Student: What is the target, and where does the antibody sit?

Tutor: It is UPF0250 protein A9R00_04370 from Oceanospirillales. The antibody Fv covers a helix and neighboring loops and strands. All structures and binding changes here come from a model's assessment of each variant, not from measurement.

Student: Here is the target: MPIKSTLPKGALSGNKTPKDAPKIEFPCANYPVKVVGQCIAGYDTIVIEVMRRYDPSLDISKVHAKDSAKGTFRSITLYINATGKDQLEKLHAELTSLDCVKMVM

And the starting antibody: VH: QVQLVQSGAEVKKPGASVKVSCKASGYTFTSYSINWMRQAPGQGLEWMGWIEPLIGRPKYADKFQGRVTFTLDTSISTAYMELSRLRSDDTAVYYCARIQYLNPYYLAYWGQGTLVTVSS VL: DVVMTQSPLSLPVTLGQPASISCRSSQSLVNFNGNTYLHWYLQKPGQSPQLLIYKNSNRASGVPDRFSGSGSGTDFTLKISRVEAEDVGVYYCMQSLRDPLTFGQGTKLEIK

The predicted pose of the binder on its target:
């Protein structure tokens, strides 16, 4: 079943014609995945552990994290080696299934 | 079996610093954040902050910002908490604790505690 | 900060009788996915705190079924159906929805 995800339109390619959205060619190094969720202890660890299952080469030194102004939400951005549409779909599905995750972009 | 073993009791004078260690075993150290709490004698528990071992990024409770530092030595699976400019009201038992796997919302495993006494 | 208020602060109980501890938070502990971030700990004399109940109503591994948690939103209850001598200690509720993590004041359970 295709996952309804926050990936850019065209990233999972059901559309072969150009419409101002770039198609992703695989492999795609340094593919950004932004995960927004609960600003709690261990948030980064959970997100990173899921990400590592889909990219064992994940470089955590490139992590970017930001708390919302009120401290309610935390976003973490990591850059993965994107190897295929199936990888991205499964990664987004697993991330969005986490109790602490609100959105994956 | 998950274990967190802390360093022994310390006696310090006001103005000094203390560094408490928390050695982890029985799990993959880099996969779980470490939280630090303290408990003044006869009082309740107070959260001080946490550190992510994998990325090495700490978060400090506002009350302790500027006085507390969390560090790691991943080669020996050990977390450290250093509190500077000690005052008598910093006398407490200091605890490290680890979150549960994939459920970061509660502190499942606690160290035995380290008594730090601050007196002139 | 989320303020956690426990009652009673001192709870003398006769062995074999039920006990009930209340915890109230200054704001809802339910997140955007419907999960409740309220937990209960027991600190036995001379020991570190140990987890009893996580996410309102789930018993931690090895916790006897005489312990149960319940509540909604901001009002929570820990119940012990039949108090045993090993239950002596200080009970804390804790919220983990918002930093800083905050604990209730503690409820000291004693055998009278």
């Amino acid at each position: 079943m295709p996952i309804k995800s926050t990936l850019p339109k065209g990233a999972l390619s059901g559309n072969k014609t150009p419409k101002d959205a770039p198609k992703i060619e695989f492999p795609c190094a340094n593919y950004p995945v932004k995960v927004v969720g609960q600003c709690i202890a261990g948030y980064d660890t959970i997100v990173i552990e899921v990400m590592r299952r889909y990219d064992p080469s994940l470089d955590i030194s490139k992590v970017h994290a930001k708390d919302s102004a009120k401290g309610t939400f935390r976003s973490i951005t990591l850059y993965i080696n994107a190897t295929g549409k199936d990888q991205l779909e499964k990664l987004h599905a697993e991330l969005t299934s986490l109790d602490c995750v609100k959105m994956v972009m | 079996q998950v274990q967190l073993v802390q360093s022994g009791a310390e006696v310090k004078k006001p103005g000094a610093s203390v560094k408490v260690s928390c050695k982890a075993s029985g799990y993959t150290f880099t996969s779980y954040s470490i939280n630090w709490m303290r408990q003044a004698p006869g009082q309740g528990l107070e959260w001080m902050g946490w550190i992510e071992p994998l990325i090495g990024r700490p978060k400090y409770a506002d009350k302790f910002q500027g006085r507390v530092t969390f560090t790691l030595d991943t080669s020996i699976s050990t977390a450290y908490m250093e509190l500077s400019r000690l005052r008598s009201d910093d006398t407490a038992v200091y605890y490290c604790a680890r979150i549960q796997y994939l459920n970061p919302y509660y502190l499942a495993y606690w160290g035995q505690g380290t008594l730090v006494t601050v007196s002139s | 900060d989320v303020v956690m208020t426990q009652s009673p602060l001192s709870l003398p109980v006769t062995l074999g009788q039920p006990a009930s501890i209340s915890c109230r938070s200054s704001q809802s502990l339910v997140n955007f996915n419907g999960n409740t971030y309220l937990h209960w700990y027991l600190q036995k004399p001379g020991q570190s705190p140990q987890l009893l109940i996580y996410k309102n109503s789930n018993r931690a591994s090895g916790v006897p079924d005489r312990f149960s948690g319940s509540g909604s939103g901001t009002d929570f209850t820990l119940k012990i159906s039949r108090v045993e001598a090993e239950d002596v200690g200080v009970y804390y509720c804790m919220q983990s929805l918002r930093d800083p993590l905050t604990f209730g004041q503690g409820t000291k359970l004693e055998i009278k």

Tutor: Numbering runs sequentially along each chain. Let's label antibody residues heavy or light; all others are the target's.

Student: Heavy E52 hydrogen-bonds to T45 near D44, and heavy L54 lies against I48, R52 and I60. Is heavy E52→K with heavy L54→V stronger, weaker or unchanged?

Tutor: Far weaker, by prediction, with no reliable placement. Lysine looks suited to acidic D44, but lost hydrogen bonds or valine's shorter reach may outweigh that.

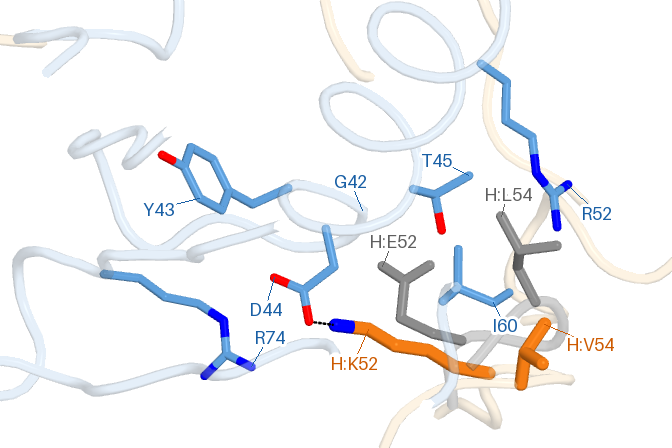
Heavy E52→K and L54→V near target D44, T45 and I60, with old side chains gray, new ones orange and target residues blue. In every panel, a dashed line is a polar contact in that particular model; some don't hold up in repeat predictions, and the text doesn't count them.

Student: Would I regret ordering heavy I55→R, heavy Y105→N, light N35→D and light R98→L together? The originals touch, respectively, D44 and I60, I40 and C100, D99, and T72.

Tutor: Probably; predicted binding gets far worse, and the pose is uncertain. Removing hydrophobic surface and putting an acid beside D99 could both hurt.

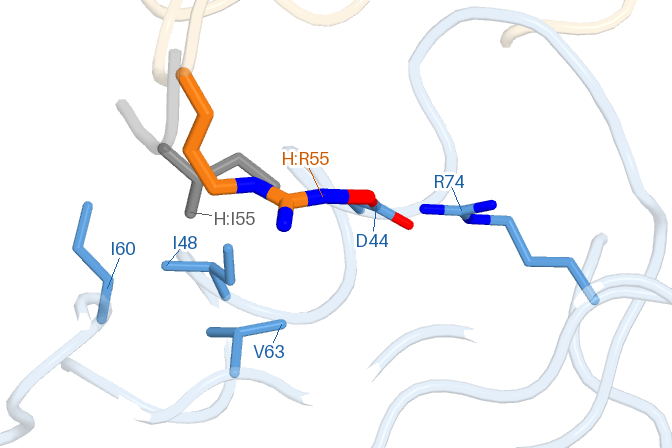
Heavy I55→R near target D44, I48 and I60.

Student: Does a mutant with heavy N103→S, heavy Y105→F, light N56→A and light D99→E hold tighter? Heavy N103 grazes target D99, heavy Y105 meets I40 and C100, light N56 has no lasting contact, and light D99 skims C39 through A41.

Tutor: Seemingly yes, in the model, so it becomes the current lead. Heavy S103 hydrogen-bonds to target D99, heavy F105 adds Q38 and D99 contacts, and light E99 reaches I40 and the A41 backbone. Heavy R57 gains a salt bridge to D44, though some light-chain contacts disappear. Any of the mutations could contribute.

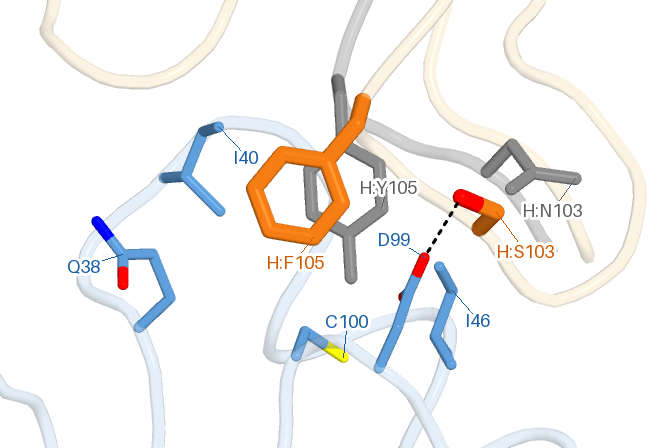
Heavy Y105→F and N103→S near target Q38, I40 and D99.

Student: Which bin takes heavy L102→Y, heavy P104→M, light N31→K and light K55→R? Heavy L102 touches L98, heavy P104 nestles among I40, G42, I46 and C100, light N31 hydrogen-bonds to Q38, and light K55 brushes D99.

Tutor: Much weaker predicted binding than the current lead. No dependable pose emerges; perhaps the larger side chains crowd a close fit.

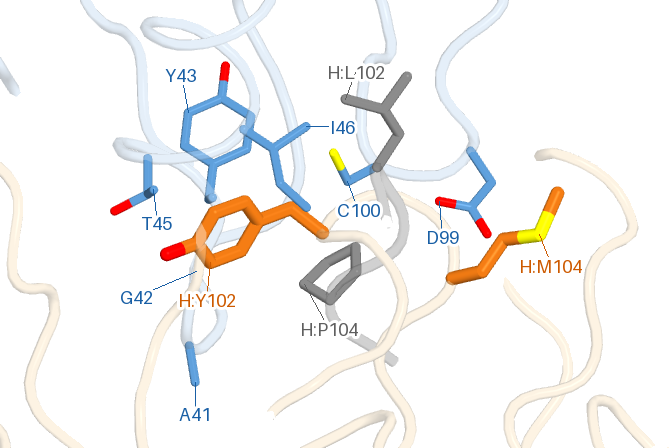
Heavy L102→Y and P104→M, overlaid on the earlier pose, near target G42, I46 and C100.

Student: Light Y37 only grazes D99. Would I regret light Y37→L?

Tutor: No, predicted binding improves, and this becomes the current lead. Leucine merely brushes Q38, but light N33 regains a hydrogen bond to the V101 backbone. A smaller side chain may let that loop settle.

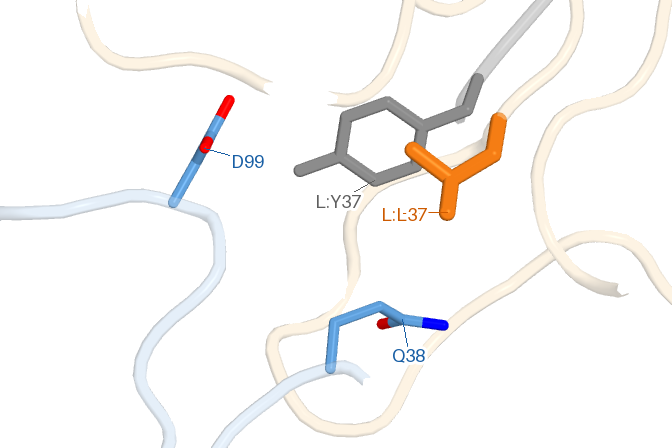
Light Y37→L near target Q38 and D99.

Student: Light F32 rests against G37, Q38, F73 and C100 through K102, while light N35 hydrogen-bonds to the D99 backbone. Do light F32→Y and N35→G tighten the grip?

Tutor: Seemingly not; the modelled grip loosens. Tyrosine hydrogen-bonds to the C100 and K102 backbones but leaves G37 and Q38, glycine loses contact, and light N31 releases Q38. The new bonds apparently don't repay those losses.

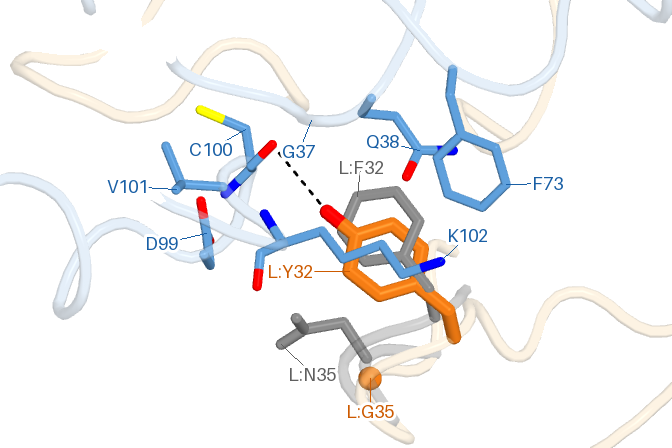
Light F32→Y and N35→G near target F73, D99 and K102.

Student: Heavy S103 bonds to D99, and light E99 contacts I40 and A41. How would you sort heavy S103→K with light E99→W?

Tutor: As a far weaker predicted binder, without a trustworthy pose. Both mutations put bulkier residues where hydrogen bonds probably need precise spacing.

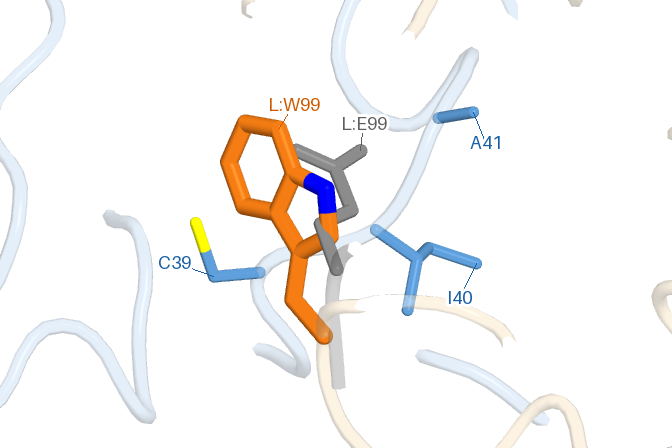
Light E99→W near target C39, I40 and A41.

Student: Heavy L102 leans on L98. Is heavy L102→G an order I'd regret?

Tutor: Probably; computed binding gets worse. Glycine only skims I46, L98 and D99, suggesting that leucine's hydrophobic contact matters.

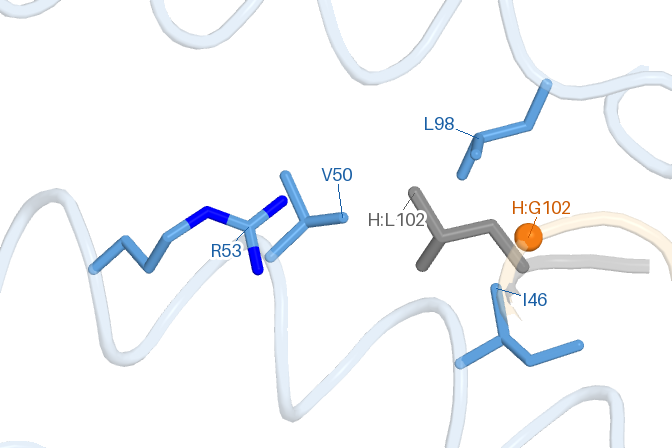
Heavy L102→G near target I46 and L98.

Student: Do heavy E52→H, I99→Y and L102→Y with light N33→I hold tighter? Heavy E52 bonds to G42 and T45, heavy I99 grazes G42 and I46, heavy L102 meets L98, and light N33 bonds to the D99 and V101 backbones.

Tutor: Seemingly not; the predicted grip loosens greatly, leaving the pose unresolved. Isoleucine's side chain cannot hydrogen-bond, and the new rings may crowd the helix.

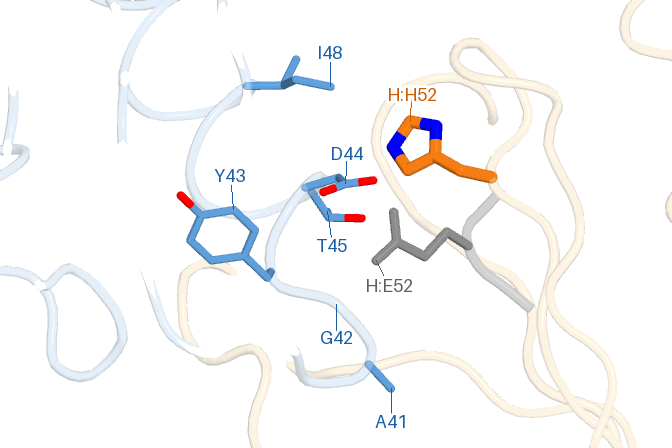
Heavy E52→H near target G42, D44 and T45.

Student: Heavy R57 forms a salt bridge with D44 near R74, and light K55 forms one with D99. Stronger, weaker or unchanged for heavy R57→L with light K55→N?

Tutor: Far weaker in the prediction, with no convincing placement. Both target acids lose a positive partner, a likely cause, though the two effects can't be separated.

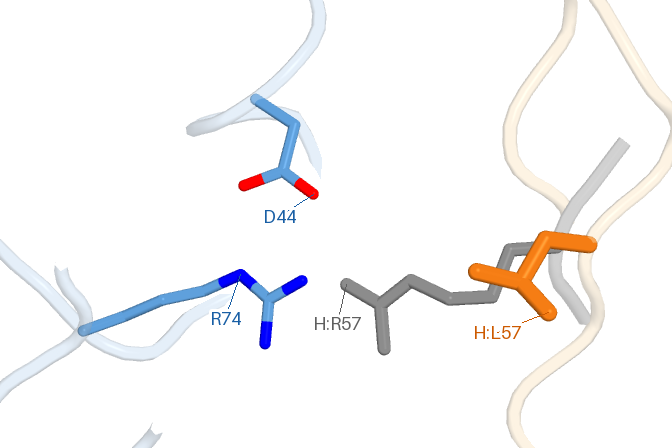
Heavy R57→L, overlaid on the earlier pose, near target D44 and R74.

Student: Heavy F105 covers Q38, I40, D99 and C100. Would I regret heavy F105→L?

Tutor: Probably; expected binding falls. Leucine loses C100 while keeping the rest, and heavy I99 picks up I46. The broader ring seems to span this patch better.

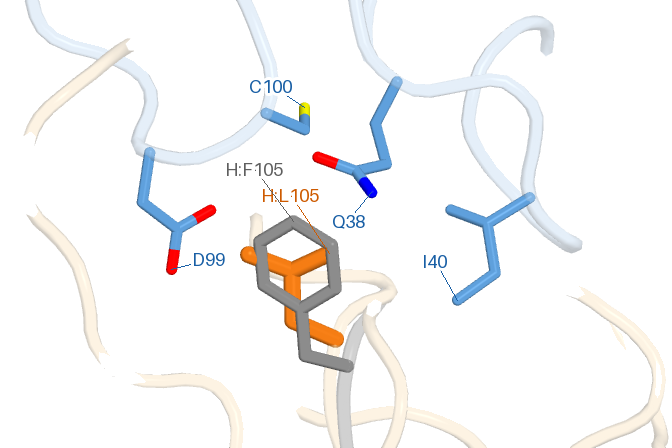
Heavy F105→L near target Q38, I40 and C100.

Student: Is the hold tighter with heavy S33→P, Q100→G and L102→G plus light E99→D? Heavy S33 brushes A41 and G42, heavy Q100 has no regular partner, heavy L102 meets L98, and light E99 contacts I40 and A41.

Tutor: Seemingly not; the modelled hold slackens. Proline settles against A41 and G42, but neither glycine nor the aspartate keeps contact. Aspartate retains glutamate's charge but probably lacks its reach.

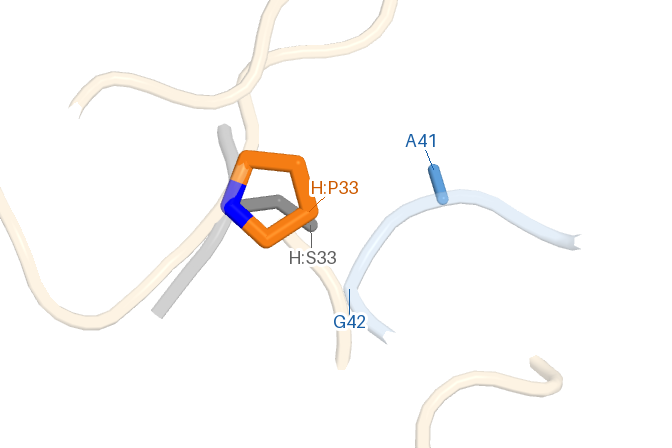
Heavy S33→P near target A41 and G42.

Student: Heavy Y32 grazes T45, and heavy Q100 stays off the target. Which bin for heavy Y32→F with heavy Q100→P?

Tutor: Stronger predicted binder, and now the current lead. Neither residue gains contacts. Light R98 adds a hydrogen bond to the K70 backbone, while some heavy-chain packing on T45 and E49 goes. The contacts don't clearly explain the gain; proline might stiffen its loop.

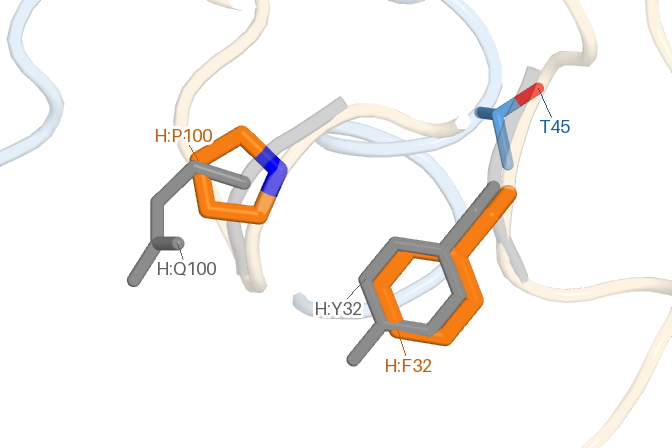
Heavy Y32→F and Q100→P with target T45.

Student: Heavy F32 brushes T45, and light L37 brushes Q38. Would I regret heavy F32→I with light L37→F?

Tutor: Probably; predicted binding drops sharply. Light F37 presses on Q38, while heavy F105 loses Q38, heavy S103 loses D99 and heavy L102 loses L98. The ring may displace that heavy loop, consistent with leucine beating tyrosine here, though heavy I32 could contribute.

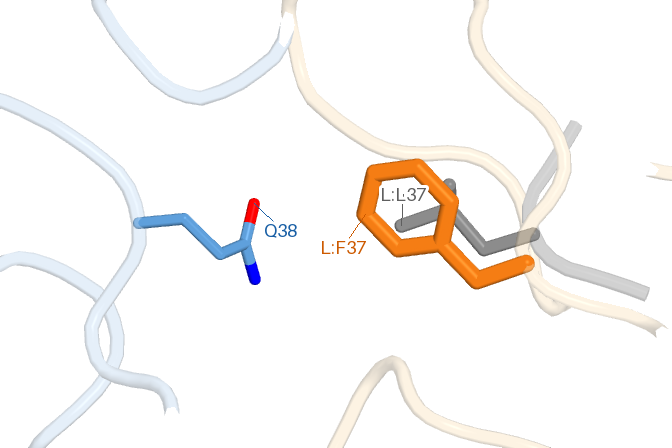
Light L37→F beside target Q38.

Student: Light N35 hydrogen-bonds to the D99 backbone. Does light N35→H grip harder?

Tutor: Seemingly not; the computed grip stays similar, so the current lead keeps asparagine. Histidine rests against D99, perhaps offsetting the lost bond.

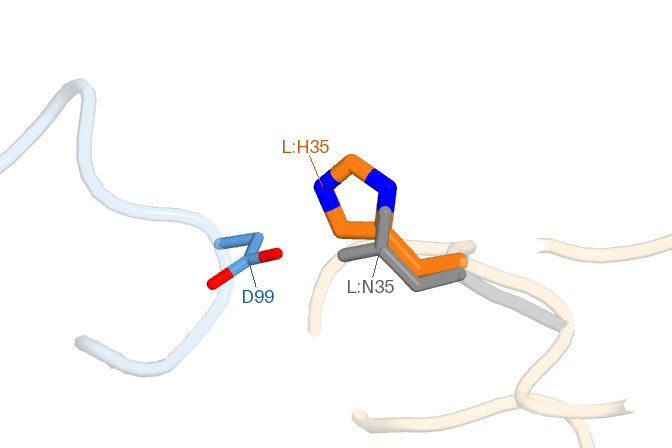
Light N35→H beside target D99.

Student: Sort the mutant combining heavy I34→L, I99→V, L102→G and F105→H. Heavy I34 has no stable contact, heavy I99 skims G42 and I46, heavy L102 meets I46 and L98, and heavy F105 covers Q38, I40, D99 and C100.

Tutor: A much weaker binder, the model says. Heavy L34 and V99 stay clear of the target, and glycine only grazes it. Histidine hydrogen-bonds to Q38 but loses D99 and C100. Reduced hydrophobic packing is the likely cause, echoing the single mutations at heavy 102 and 105.

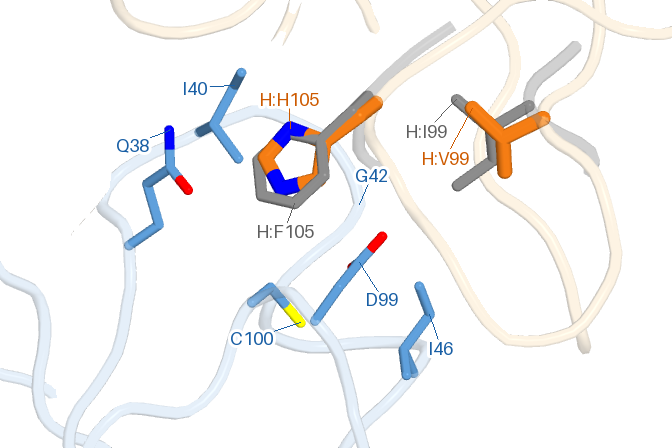
Heavy F105→H and I99→V near target Q38, I40 and I46.

Student: Light L97 hydrogen-bonds to Q38 through its own backbone. Would I regret light L97→I?

Tutor: Not really; predicted binding is about unchanged, and the current lead stays. The bond survives, presumably because it doesn't involve the side chain.

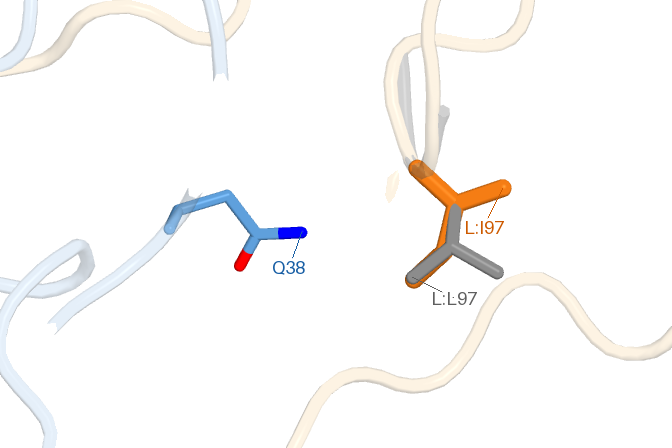
Light L97→I beside target Q38.

Student: Which design is best overall?

Tutor: The one carrying heavy Y32→F, Q100→P, N103→S and Y105→F, with light Y37→L, N56→A and D99→E. It is predicted to bind far better than the start: VH: QVQLVQSGAEVKKPGASVKVSCKASGYTFTSFSINWMRQAPGQGLEWMGWIEPLIGRPKYADKFQGRVTFTLDTSISTAYMELSRLRSDDTAVYYCARIPYLSPFYLAYWGQGTLVTVSS VL: DVVMTQSPLSLPVTLGQPASISCRSSQSLVNFNGNTLLHWYLQKPGQSPQLLIYKASNRASGVPDRFSGSGSGTDFTLKISRVEAEDVGVYYCMQSLREPLTFGQGTKLEIK

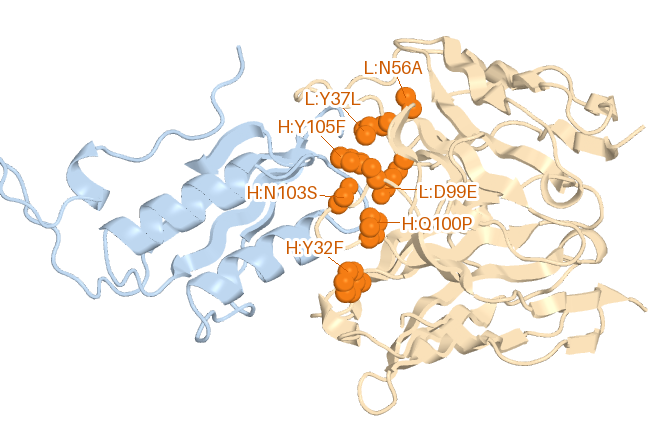
The final complex, with the target pale blue, the antibody pale orange and changed side chains as orange spheres.

Student: What does this target want from a binder?

Tutor: The predictions favor hydrophobic cover over I40, I46, L98 and C100, supplied by heavy L102, P104 and F105, with light F32 against F73 and V101. Around that, they favor positive partners for the target's acids, heavy R57 for D44 and light K55 for D99, and hydrogen bonds from heavy E52, heavy S103, light N33 and light E99. Many of these preferences rest on combined mutations; the cleanest are leucine at heavy 102, phenylalanine at heavy 105 and leucine over tyrosine at light 37. Light 35 tolerates histidine, and light 97 isoleucine. The predictions discourage trimming the central hydrophobic residues, removing both salt bridges, or putting bulky side chains in place of close hydrogen-bonding partners.